# Mutating a minibinder against GlpE

The target was the thiosulfate sulfurtransferase GlpE from Pseudomonadota.

Target sequence: MTKKTYAGDLTPQQTWDMLSEFPKAQLIDVRTNAEFVYVGNPDLSALNKEVVQVYWQVFPAMDVNSDFIAEIGETISDKETPLLLICRSGVRSLYAAEALTAAGYKECYNIAGGFEGDKNPQGHRGGVNGWKVAGLPWKQG

Starting binder: QSLPEPAQRFKELTEFAINEVPGRDPKLFAELMDLVFDFIDESAGAGKKEKKRPFQEFFAKFERALQ

Every structure and every change in binding described here was predicted, not measured.

## L3→Q/A7→G/F10→W

Our first mutant, L3→Q/A7→G/F10→W, scored below the starting design, which remained the reference. W10 still lay against the target's F59 and P60, but Q3 lost P60, and G7 lost both P60 and A61. Removing nonpolar surface from beside this hydrophobic loop may have been the cost.

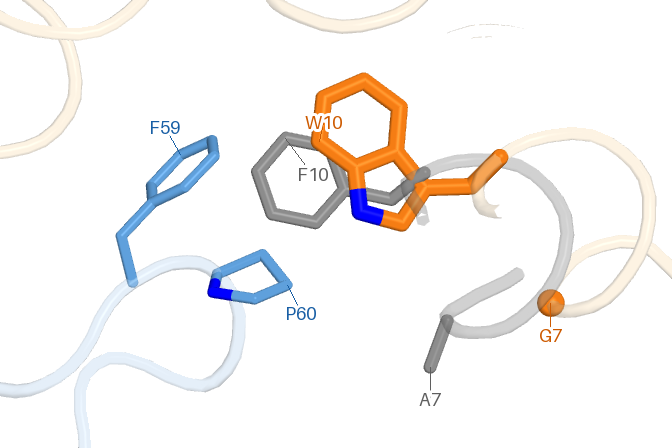
F10→W and A7→G by target F59 and P60, with the old binder overlaid on the new pose, old side chains gray, new ones orange and target residues blue. Each close-up shows one of several predicted models, with close polar atoms joined by dashes; the description keeps to bonds found in a majority of the models.

## T14→H/A44→F/G45→E

T14→H/A44→F/G45→E was predicted to weaken binding greatly, and the binder could not be placed reliably. In the reference, T14 touched target F59, A44 sat against target V91 and R92, and G45 grazed target Y95. Phenylalanine may have been too bulky at 44, though any of the mutations could have been responsible.

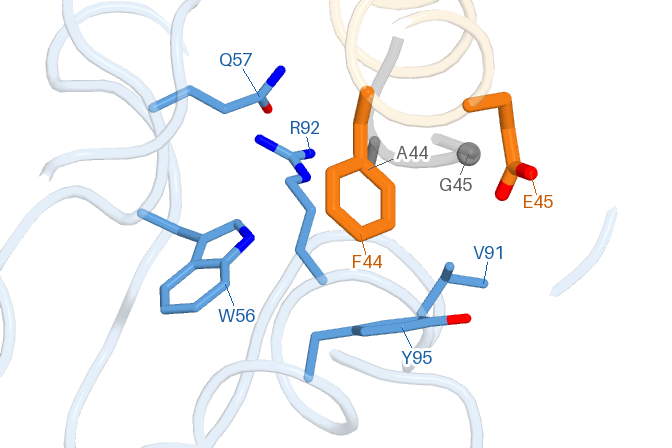
A44→F and G45→E near target V91, R92 and Y95.

## L3→M/F10→Y/T14→M

Next came L3→M/F10→Y/T14→M, which scored below the reference. Y10 and M14 kept their target partners, but binder residues 3 and 11 lost P60, A7 lost A61, and I18 lost Y38. New contacts from the binder's second helix apparently did not make up for a looser first helix.

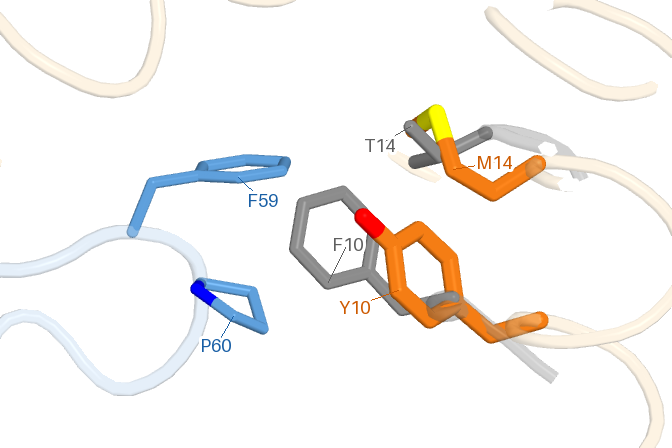
F10→Y and T14→M by target F59 and P60, with the old binder overlaid on the new pose.

## D34→L/F37→Y

D34→L/F37→Y scored far below the reference, leaving no trustworthy complex. Binder D34 had formed a salt bridge with target R88, which leucine cannot do. Binder F37 had nestled among target A34, E35, Y38, V39 and R88, where an extra hydroxyl might fit poorly.

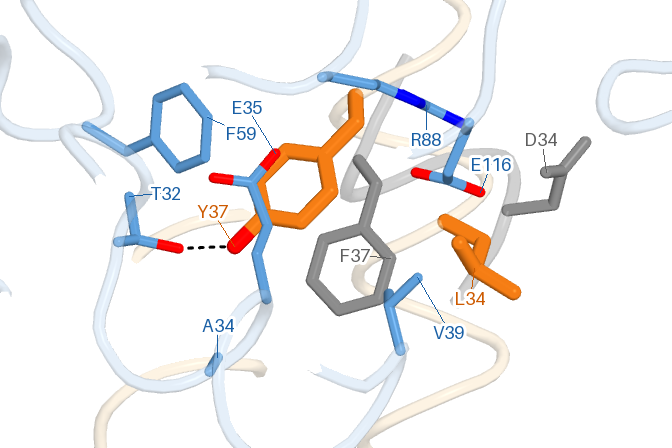
F37→Y and D34→L near target A34, E35, V39 and R88.

## T14→S/I18→E/F37→Y

With T14→S/I18→E/F37→Y, predicted binding weakened sharply and the binder's position became uncertain. Besides adding that hydroxyl, this mutant trimmed the side chain facing target F59 and put a charge where isoleucine had met target Y38. Each mutation could have disturbed hydrophobic packing.

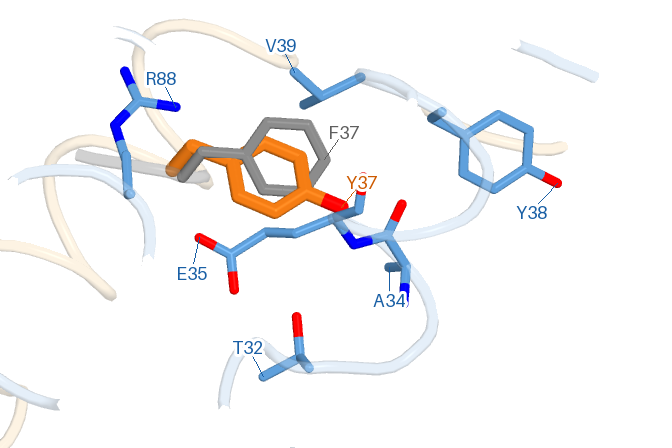
F37→Y, overlaid on the earlier pose, among target A34, E35, Y38, V39 and R88.

## F37→Y/A44→V

The pair F37→Y/A44→V scored far below the reference, again without a dependable structure. Valine added bulk where alanine had faced target V91 and R92, but the recurring tyrosine was the likelier suspect.

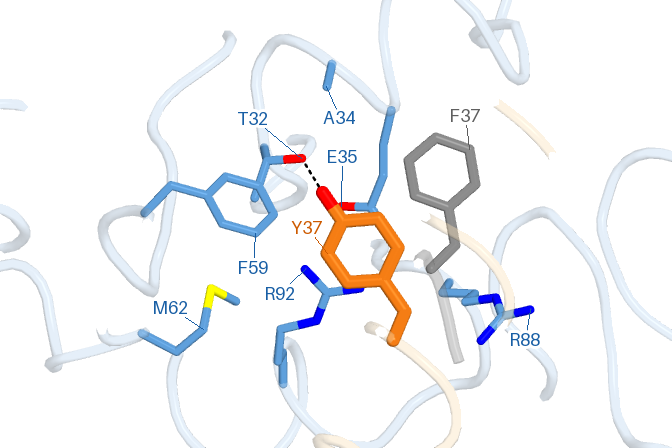
F37→Y near target T32, A34, E35 and R88.

## P6→L/P22→E

P6→L/P22→E was predicted to strengthen binding and became the reference. The contacts did not explain why: L6 had no lasting partner, E22 only brushed target Y38, and binder L3 lost target P60 while S43 lost its backbone hydrogen bond to target Q57. Proline lacks the amide hydrogen that helices use, so replacing two may have steadied the first helix.

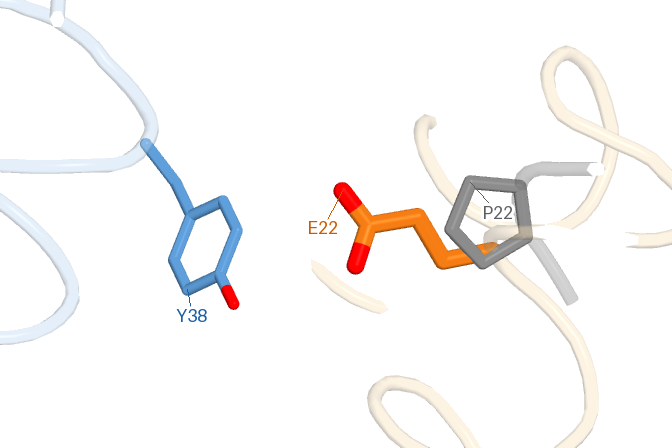
P22→E beside target Y38.

## T14→V/Q56→K/R64→K

T14→V/Q56→K/R64→K scored about level with the new reference and was not kept. Valine met target F59 as the similarly shaped threonine had, suggesting that the hydroxyl was dispensable. Binder positions 56 and 64 stayed out of the interface.

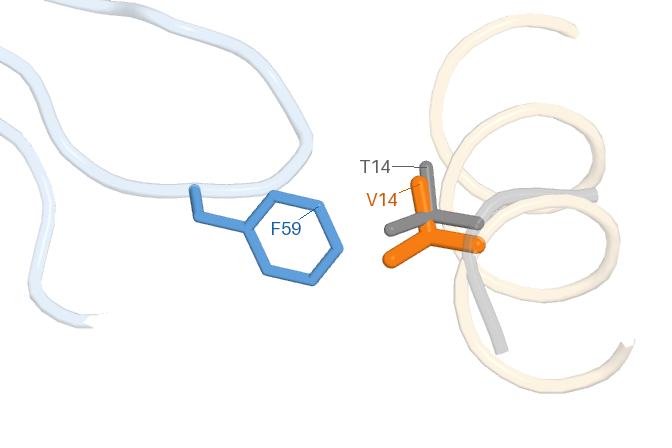
T14→V beside target F59.

## E31→R/P54→L/R64→K

E31→R/P54→L/R64→K scored above the reference, and all three mutations were carried forward. None made a lasting contact itself. Elsewhere, binder S43 gained a hydrogen bond to target Q57, and binder K51 gained hydrogen bonds to the target backbone at A61 and M62. Removing a proline from the third helix may have helped position K51, although that mutation was never tested alone.

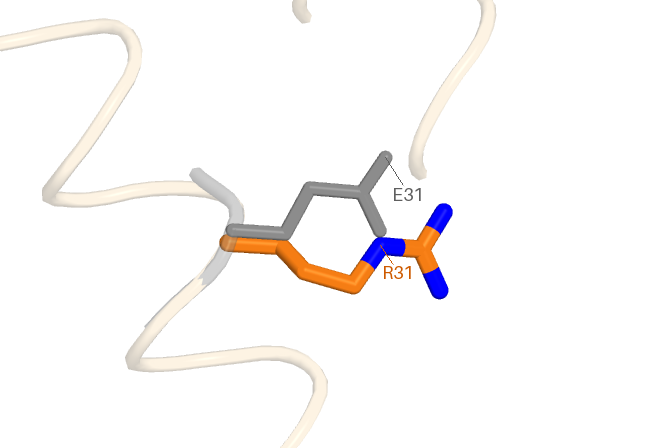
E31→R, with no target residue near enough to draw.

## Q8→K/T14→V/E15→D

Q8→K/T14→V/E15→D left predicted binding essentially unchanged, so the reference stood. Valine again rested on target F59, and binder positions 8 and 15 had no steady partners before or after. Binder E22 now leaned on target Y38 and hydrogen-bonded to it, without evident benefit.

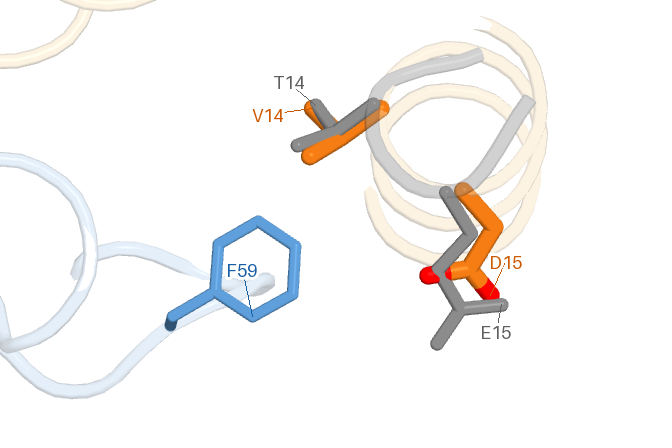
T14→V and E15→D near target F59.

## E42→D/A44→K

For E42→D/A44→K, the prediction was much weaker binding, with no reliable placement. Binder E42 had only skimmed target K119, whereas A44 lay against target V91 and Y95 in this reference. A long, positive lysine may have been crowded there or repelled by target R92.

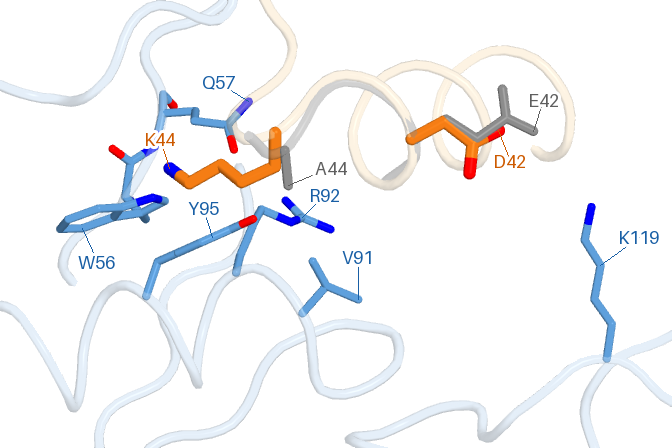
A44→K and E42→D, overlaid on the earlier pose, near target V91, R92, Y95 and K119.

## T14→Y/E42→Q

T14→Y/E42→Q scored on a par with the reference and was set aside. Tyrosine kept target F59 and also reached target A34, while glutamine gave up the faint contact with target K119. Position 14 apparently had room for a ring, and the charge at 42 seemed unnecessary.

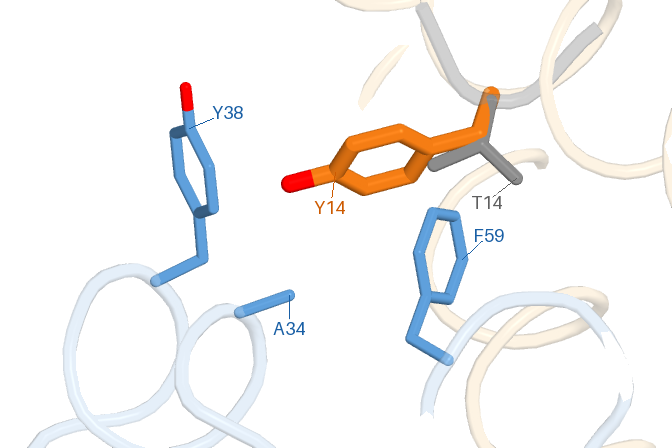
T14→Y among target A34, Y38 and F59.

## E22→Q/F37→Y

E22→Q/F37→Y was predicted to weaken binding. This time we had a structure to interpret. Q22 grazed target Y38 just as glutamate had, but Y37 lost Y38 while keeping target A34, E35, V39 and R88. The hydroxyl plausibly shifted the ring away from its aromatic partner.

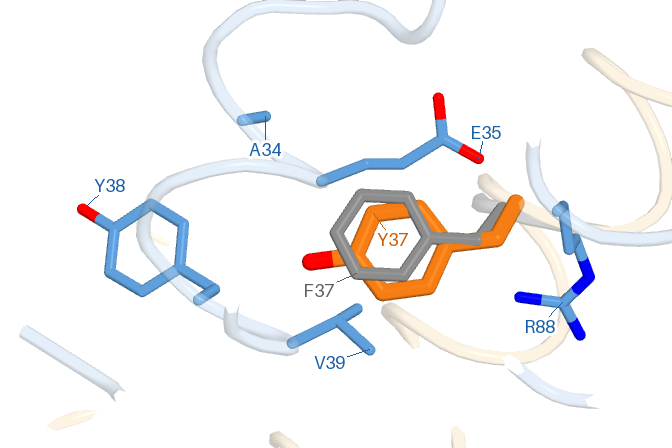
F37→Y with target A34, E35, Y38, V39 and R88.

## A7→I/E22→L

A7→I/E22→L roughly tied with the reference and was not adopted. Isoleucine covered target P60 and A61 as alanine had, and L22 remained marginal to target Y38. Hydrogen bonds from binder S43 to target Q57 and from binder K51 to target M62 disappeared, so neither seemed essential.

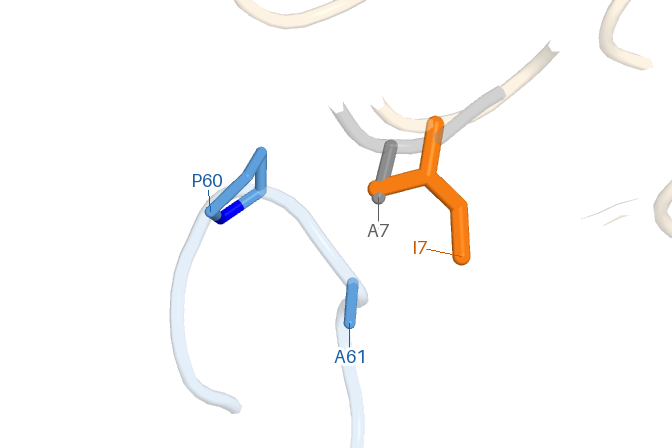
A7→I beside target P60 and A61.

## D34→E/D38→N/K51→E

D34→E/D38→N/K51→E scored far below the reference. E34 preserved the salt bridge to target R88 but lay near the target's negative E116. Binder D38 had bridged target R88, K119 and R125, whereas neutral N38 managed only a hydrogen bond to R88. Reversing the charge at 51 removed the salt bridge to target D63 and the hydrogen bonds to the target backbone at A61 and M62. Lost charge pairing probably drove the decline, though the individual effects could not be separated.

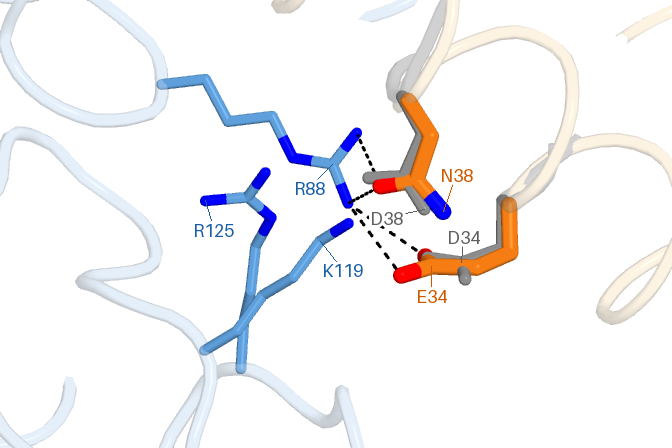
D38→N and D34→E near target R88, K119 and R125.

## T14→V/A44→V/E63→D

Predicted binding held about steady with T14→V/A44→V/E63→D, and the reference was retained. V14 stayed on target F59, and binder position 63 remained outside the interface. V44 kept target V91 and Y95 and added Q57 and R92. This tolerance pointed to tyrosine as the trouble in F37→Y/A44→V, although the reference had changed since then.

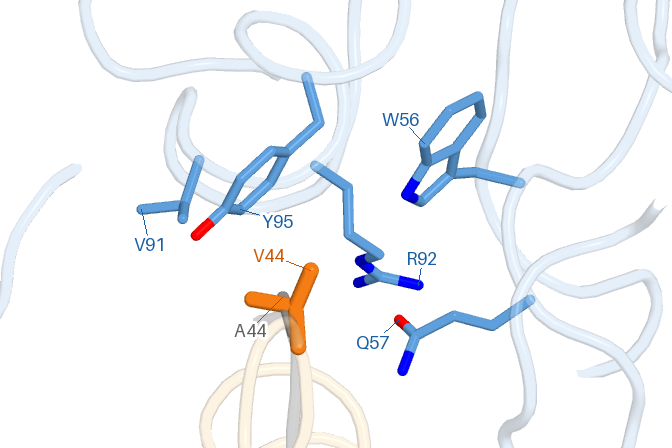
A44→V among target Q57, V91, R92 and Y95.

## What GlpE wants from a binder

The best design carried P6→L/P22→E/E31→R/P54→L/R64→K and scored far above the start, with a confidently predicted interface.

Final binder: QSLPELAQRFKELTEFAINEVEGRDPKLFARLMDLVFDFIDESAGAGKKEKKRLFQEFFAKFEKALQ

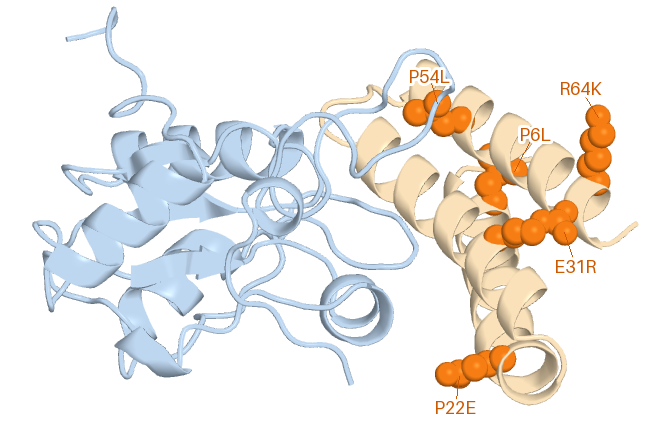
The final complex, with the target pale blue, the binder pale orange and the mutated side chains as orange spheres.

The predictions favored an acidic second helix facing the target's basic residues: binder D34 paired with R88, D38 with R88, K119 and R125, and the never-mutated D41 with R92 and R125. Binder K51 supplied a positive charge for target D63. Beside the acids, phenylalanine was preferred at binder position 37. Every mutant with tyrosine there scored lower, though each carried other mutations too.

The target's F59–A61 loop was covered by binder A7, F10, K11 and T14, while binder I18 and F29 met target Y38, and I40 met target T32 and M62. Nonpolar surface appeared to suit these patches. Binder position 7 tolerated isoleucine, 14 tolerated valine or tyrosine, and 44 accepted a small hydrophobic residue, alanine or valine.

The predictions argued against breaking the charge pairs, loosening the packing around target P60 and, more tentatively, placing phenylalanine or lysine at binder position 44. Both improvements left the main contact residues intact and replaced helical prolines, suggesting that the gains came from better support for the existing interface.